The surface this binder covered, on a YigZ family protein from a Clostridiales bacterium, was the exposed edge of a β-strand and its surroundings. Every structure and every effect on binding described here was computed, and none was measured.

The target sequence: MKTYRYVDGEFEVKIEIKRSIFIATVKGELNAGEAEDFVKSVRKKYPDATHNCYAYVGDELGNVTRFSDDGEPSGTAGQPILDVLRKQNIVKTAIVVTRYFGGIKLGAGGLVGAYSQTAADAVKAGKISQKVESALVEIRADYPTHATVEKYLRKSGVLIDDITYGNDVTSKVYVALDEKNAFIEGVNEASLGRANVVDTGVVCFKKLG

The starting design, a 75-residue minibinder: QGYRLYVRELGEDGETVATFEFPDGSVIMMNLDDFDPADEEARRAALIEFLRRLLAEASAEDAEIIREALRAVER

Modelled complex:
Amino acid sequence: MKTYRYVDGEFEVKIEIKRSIFIATVKGELNAGEAEDFVKSVRKKYPDATHNCYAYVGDELGNVTRFSDDGEPSGTAGQPILDVLRKQNIVKTAIVVTRYFGGIKLGAGGLVGAYSQTAADAVKAGKISQKVESALVEIRADYPTHATVEKYLRKSGVLIDDITYGNDVTSKVYVALDEKNAFIEGVNEASLGRANVVDTGVVCFKKLG
Amino acid sequence: QGYRLYVRELGEDGETVATFEFPDGSVIMMNLDDFDPADEEARRAALIEFLRRLLAEASAEDAEIIREALRAVER
């Protein structure tokens, strides 16, 4: 079953470590190009910051990543931020950690810890949502049969995309791709074979219920 | 030039990862489809595909550097 987890929205946290201020800004449901635009927007928000380090995962499969230390010592900022996303299996998400130097050096280990913790705090403050590779199924039924079908739909964890009321009732639903065949069997059983169920062949990522 | 471009196998699964290091120190990594990185022709084709995919989403600043790398690989 193909799924992905992402930060749903934009969130910001601020912490102080040894007089340095660290501000993590996280935003999800971004492809790589949108993540680049987000990084630029945060840098415009904090143009006087000592560093605006970042990392992102830019695709649903976690195959495309980018990070930057932005003038911090190599390996002390960007990679620690990226590791927060990787360890939590979060994709399509960017984190910028902005630092205002407070006059006290943290050392390499201290920097790794500060960037990691600030990035983790931003993810924790955020909302994690999941999308599932889903199939679009159409269900046509007369009005009495639809009443039974609707009860089944509401307990099946599907996304009801649309219900159209005409001479009969047509329901369009998204079901997890790996559960499609079992779902279709369940609708046929619940409706005593009276519902007309069509697998449309459409597949896409959906936030299911 | 100021960039670095390379392919290596990473992780316990032996995943093939293309890496582009920009002059500003930022690093893009992309997992590639299965190919034999010891096969010089397959490696070259994979790097070209990687660079073209980067270029499709690149900022104007990054695009110039990526095009230079693409020209070098295509020679």

The binder laid its third strand along the target's edge, with V27, M29 and N31 making backbone hydrogen bonds to target F67, T65 and N63, respectively. Binder F22, S26, I28 and D62 gathered around target R66, while binder M30 rested against target V64. Each substitution below was made in the binder, and each variant was compared with the running best, initially this design.

## Variant 1: D62Y

D62Y was predicted to be strongly deleterious. In the binder's second helix, D62 had formed a salt bridge with target R66 while lying near the like-charged target E36. With tyrosine, the complex could not be modelled reliably, so the new contacts were unknown. A bulky ring may not have fitted between these two charged side chains.

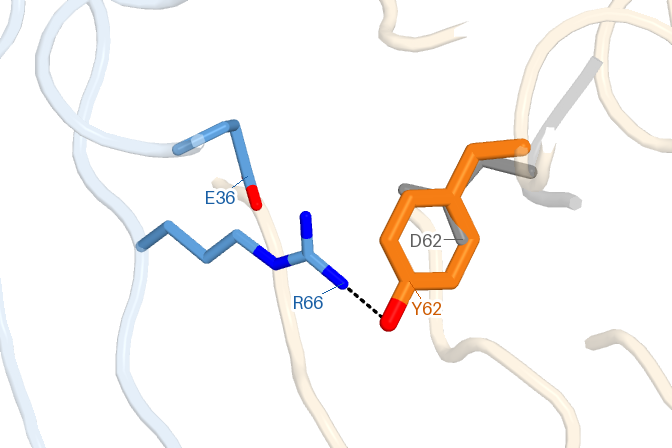
D62Y near target E36 and R66, with the old side chain in gray, the new one in orange and target residues in blue. Dashes in these pictures mark polar contacts in a single prediction; a bond that most other predictions lack is treated as absent in the text.

## Variant 2: V27Q + D62N

V27Q + D62N underperformed the starting design by a wide margin in silico. V27 had paired with the backbone of target F67 and leaned against that residue, and D62 had supplied the charge partner for target R66. No dependable binding arrangement emerged. Losing either the hydrophobic contact or the salt bridge could have been responsible.

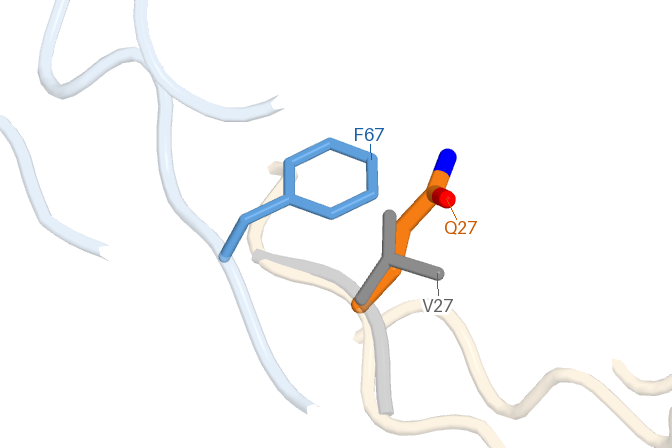
V27Q beside target F67.

## Variant 3: F22T + N31S

Predicted affinity decreased with F22T + N31S. On the second strand, F22 had lain against target R66, which the smaller threonine only grazed, although binder S26 picked up contact there. Serine 31 kept the backbone pairing with target N63 but lost asparagine's additional hydrogen bond. An aromatic ring suits arginine's flat guanidinium group, so its removal was a plausible, though unisolated, cause.

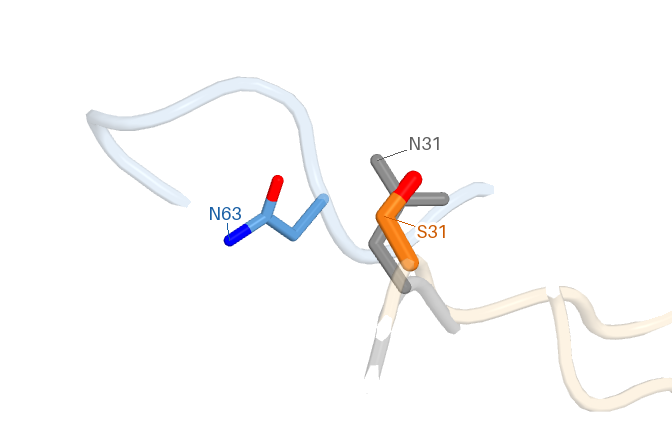
N31S beside target N63.

## Variant 4: F20L + N31K

F20L + N31K was predicted to bind more tightly, and both substitutions entered the running best. Position 20, on the second strand, had no lasting contact with the target in either form. Lysine 31 stayed paired with and close against target N63, but gave up the additional hydrogen bond and brought a positive charge near target R86. These contacts did not explain the gain.

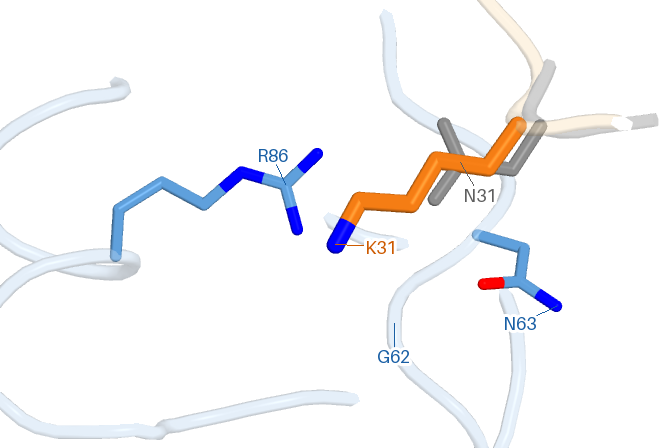
N31K with target G62, N63 and R86.

## Variant 5: I28T + D62S

I28T + D62S outperformed the running best in silico and was carried forward. Threonine 28, on the third strand, touched target R66 as isoleucine had. Serine 62 traded the salt bridge for hydrogen bonds to both target E36 and R66. A small, neutral hydroxyl can serve an acid and a base at once, and probably relieved the repulsion from E36, although the two substitutions were not tested separately.

Elsewhere, binder M30 reached target N63, and binder E57 gained contact with the target's N31 and a backbone hydrogen bond to its G33.

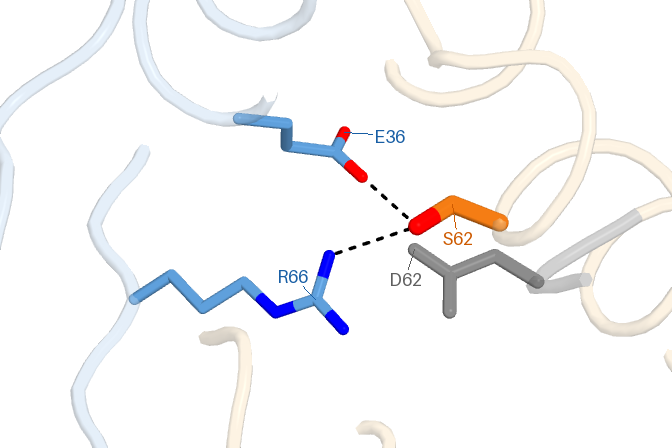
D62S with target E36 and R66.

## Variant 6: S59R

With S59R, predicted affinity increased, and the arginine joined the running best. In the loop between the binder's helices, serine had engaged only target E36. Arginine kept the backbone hydrogen bond to E36, added a hydrogen bond to the backbone of target G33 and a salt bridge with target D37, and lay against all three. A long, positive side chain appeared well matched to this acidic helix.

Binder E57 also gained a hydrogen bond to the backbone of target A32, while binder E61 lost a salt bridge with target K40.

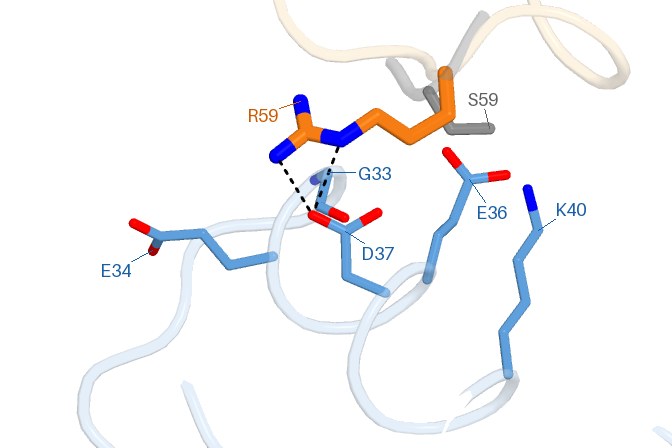
S59R with target G33, E34, E36, D37 and K40.

## Variant 7: R59K + A60P

R59K + A60P was predicted to bind much more weakly. Lysine retained the salt bridge with target D37, but the hydrogen bonds from position 59 to target G33 and E36 disappeared, as did the one from binder S62 to E36. Position 60, at the start of the second helix, stayed off the target. Either lysine could not reproduce arginine's hydrogen bonding or proline disturbed the local backbone, or both; keeping the charge was not enough in this pair.

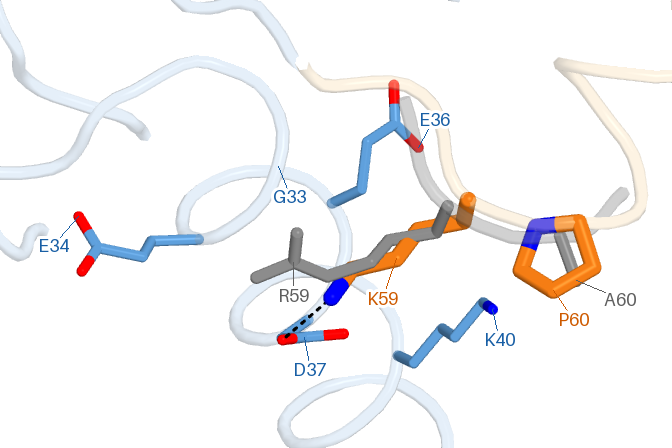
R59K + A60P with target G33, E34, E36, D37 and K40.

## Variant 8: D13R + L54I

D13R + L54I was predicted to be neutral and was not kept. Loop position 13 lay away from the interface, and position 54, in the first helix, only brushed target V64 as either leucine or isoleucine. Binder T28 gained a hydrogen bond to target R66 without evident benefit.

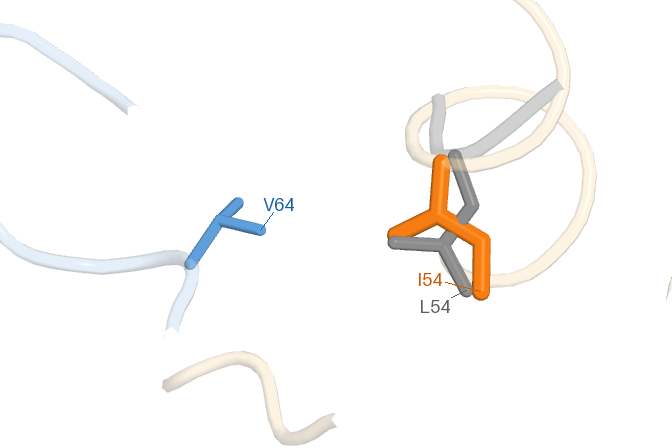
L54I near target V64.

## Variant 9: R75A

R75A left predicted affinity essentially unchanged, so the running best stood. Neither arginine nor alanine at the binder's C-terminus engaged the target, which probably explained the indifference.

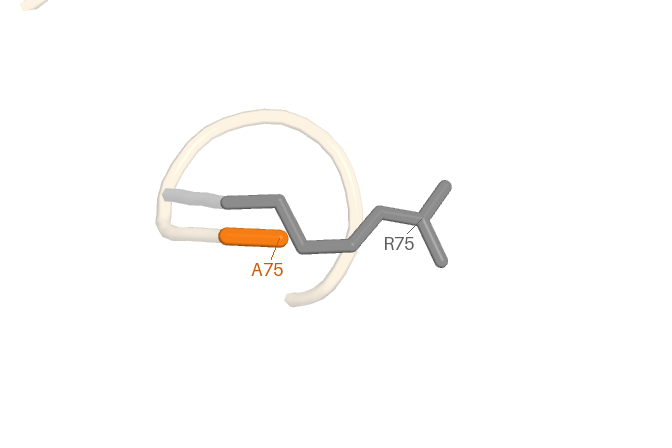
R75A, with no target residue close enough to be drawn.

## Variant 10: L10N + K31P

L10N + K31P performed about as well as the running best in silico and was set aside. Position 10, on the first strand, made no persistent target contact before or after. Proline, which has no amide hydrogen, lost the backbone hydrogen bond that K31 had made with target N63, but still rested against that residue. This end of the strand pairing seemed forgiving.

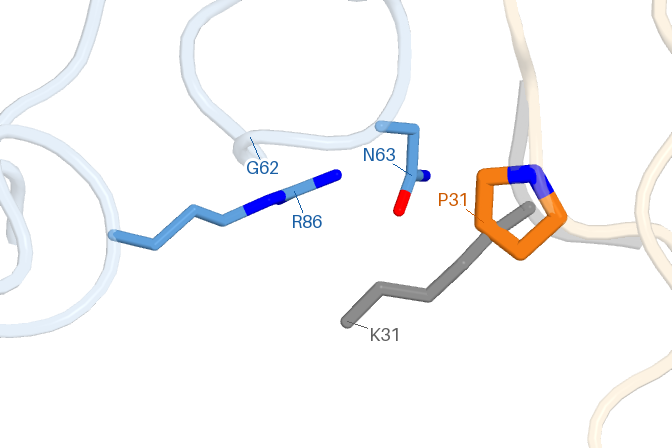
K31P with target G62, N63 and R86.

## Variant 11: M30F

M30F was predicted to bind more weakly. Methionine on the third strand had nestled against target V64, and phenylalanine touched both V64 and N63. However, a salt bridge between binder R53, in the first helix, and target D59 was lost. The rigid ring may have fitted less well than flexible methionine and nudged the neighbouring helix.

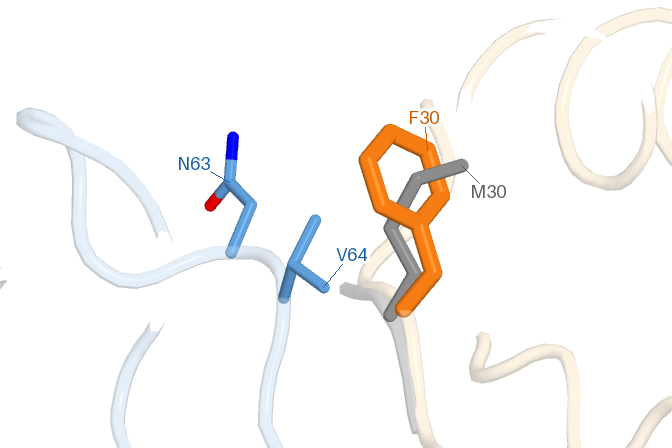
M30F with target N63 and V64.

## Variant 12: E49A

Predicted affinity held steady with E49A, which was not adopted. This first-helix position did not engage the target with either side chain. The salt bridge from binder R53 to target D59 vanished here too, suggesting that its loss alone did not account for the M30F result.

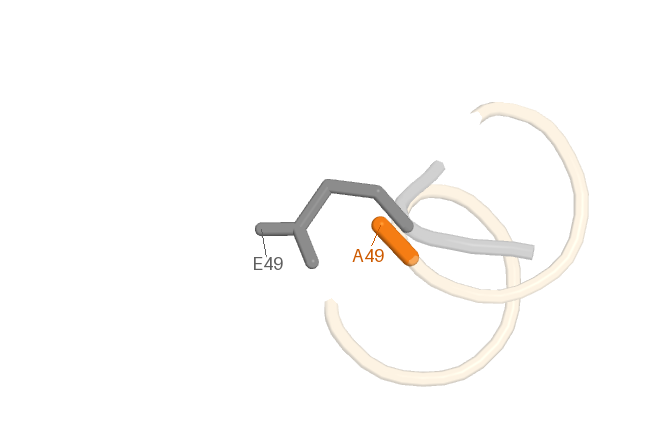
E49A, with no target residue near enough to be shown.

## Variant 13: D24S + E57R

D24S + E57R caused a large decrease in predicted affinity. Serine in the binder's loop gave up the faint contact of D24 with target R66. At the end of the first helix, E57 had lain against the target's N31 and hydrogen-bonded to the backbone of its A32; arginine did neither.

Binder S26 also lost contact with target S68, R53 its salt bridge with target D59, and R59 its backbone hydrogen bond to target E36, while T28 gained a hydrogen bond to target R66. Arginine 57 may have unsettled the interface, but D24S could have contributed.

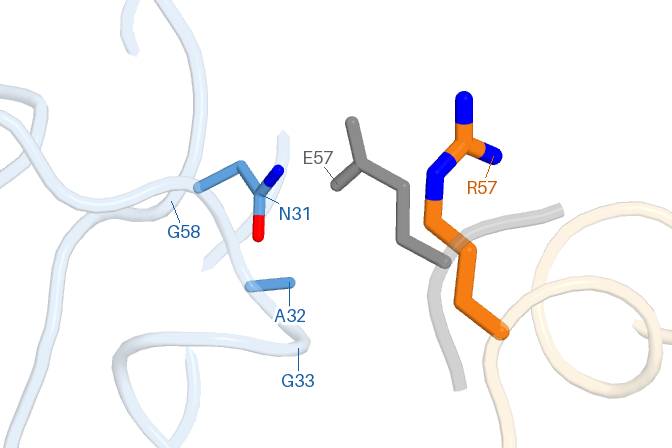
E57R with target N31, A32, G33 and G58.

## Variant 14: E57T

E57T was neutral in silico, and the running best retained glutamate. Threonine preserved the contact with the target's N31 but not the hydrogen bond to its A32. Neither that bond nor the negative charge therefore appeared essential.

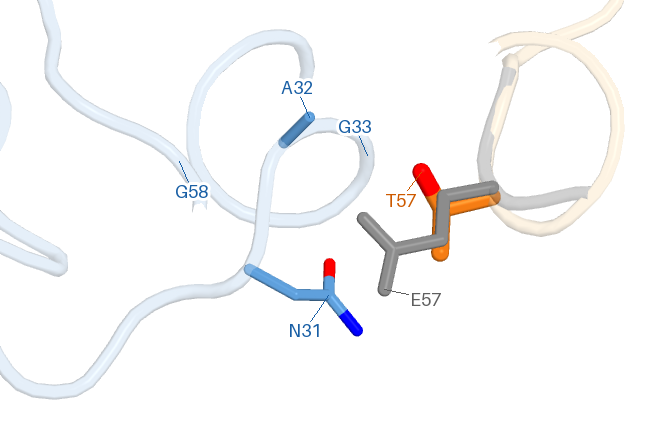
E57T with target N31, A32, G33 and G58.

## Variant 15: K31P

K31P alone made no appreciable difference to predicted affinity and was not kept. As in variant 10, proline stayed against target N63 without the backbone hydrogen bond, and binder S26 now gained contact with target R66. The result suggested that lysine itself was not required here.

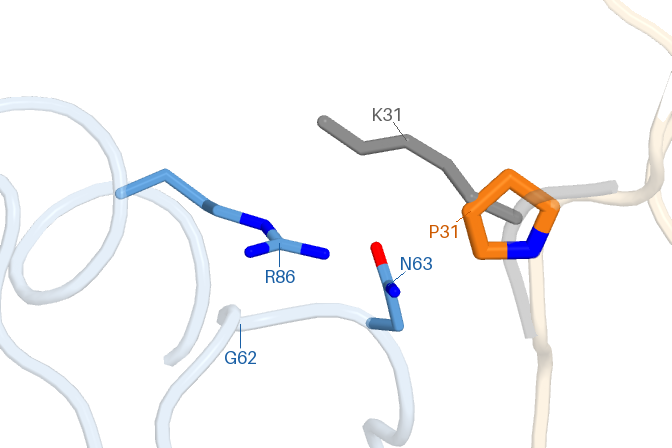
K31P beside target G62, N63 and R86.

## Variant 16: D24R + V27L

D24R + V27L was predicted to be severely deleterious. D24 had sat at the fringe of target R66, and V27 had paired with and leaned against target F67. The variant yielded no trustworthy model of the complex. Arginine might have repelled R66, or leucine might have suited the strand less well than β-branched valine; the pair could not distinguish these explanations.

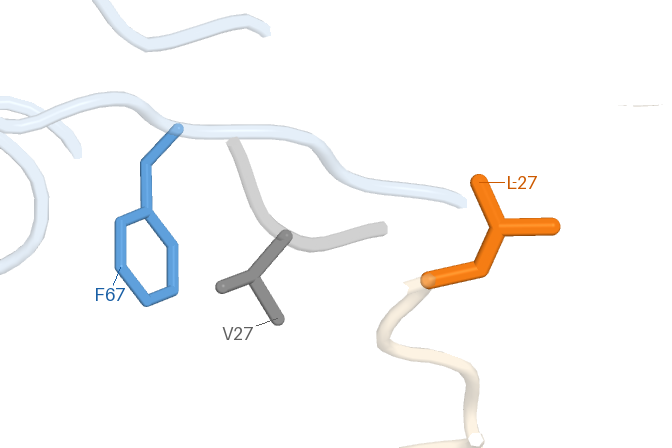
V27L near target F67, with the variant laid onto the earlier design's pose.

## Variant 17: E57V

E57V underperformed the running best in silico. Valine made a backbone hydrogen bond with target G33 but lost glutamate's contacts with the target's N31 and A32, and binder R53 lost its salt bridge with target D59. Since similarly shaped threonine had been tolerated, a polar group able to stay against the target's N31 seemed to be what mattered.

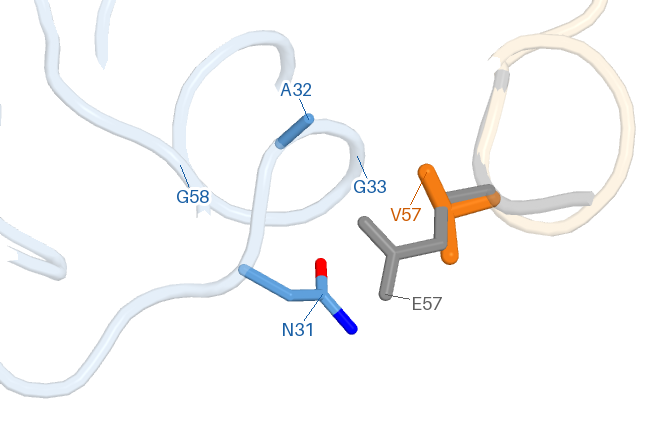
E57V with target N31, A32, G33 and G58.

## Variant 18: M29Q + K31Q

M29Q + K31Q was predicted to bind about as tightly as the running best and did not replace it. Glutamine 29 kept the backbone pairing with target T65 but lost methionine's contact with target F67. Glutamine 31 engaged target N63 much as lysine had. The strand pairing apparently tolerated these polar side chains.

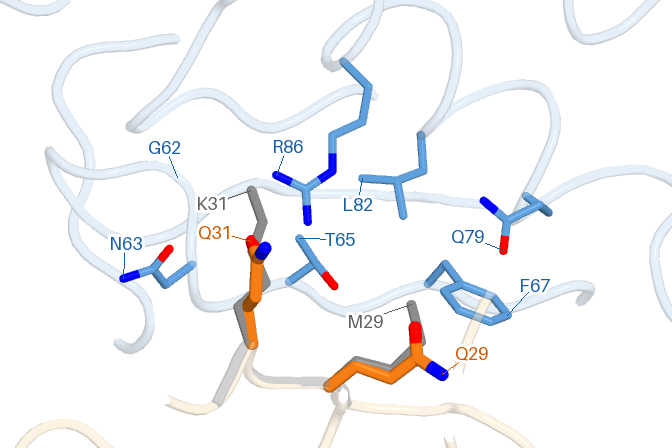
M29Q + K31Q with target N63, T65, F67, Q79, L82 and R86.

## What the target wants

The best design overall was variant 6, carrying F20L + I28T + N31K + S59R + D62S. It had a confidently modelled interface and was predicted to bind far more tightly than the starting design.

Its sequence: QGYRLYVRELGEDGETVATLEFPDGSVTMMKLDDFDPADEEARRAALIEFLRRLLAEARAESAEIIREALRAVER

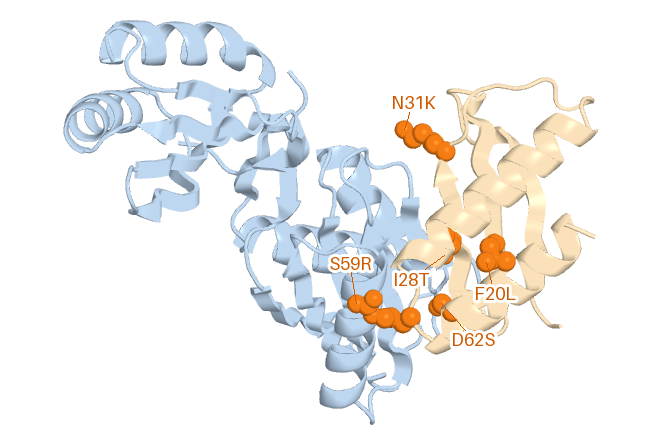
The final complex, with the target in pale blue, the binder in pale orange and side chains that differ from the start as orange spheres.

The predictions favored a strand paired along target N63 to F67, with valine at binder position 27 against F67 and flexible methionine at 30 against V64. Binder positions 29 and 31 were more permissive. Around target R66, they favored keeping binder F22 and S26, and a small hydroxyl at 62, introduced together with T28, that could also reach target E36. At the target's acidic helix, the clearest single gain came from arginine at binder 59, spanning G33, E36 and D37, while binder 57 did best with polar glutamate or threonine against the target's N31.

The predictions argued against aromatic rings at binder 30 and 62 and against valine at 57. On the less direct evidence of paired substitutions, they also discouraged replacing V27 or D24, shrinking F22, placing arginine at 57, or combining lysine at 59 with proline at 60.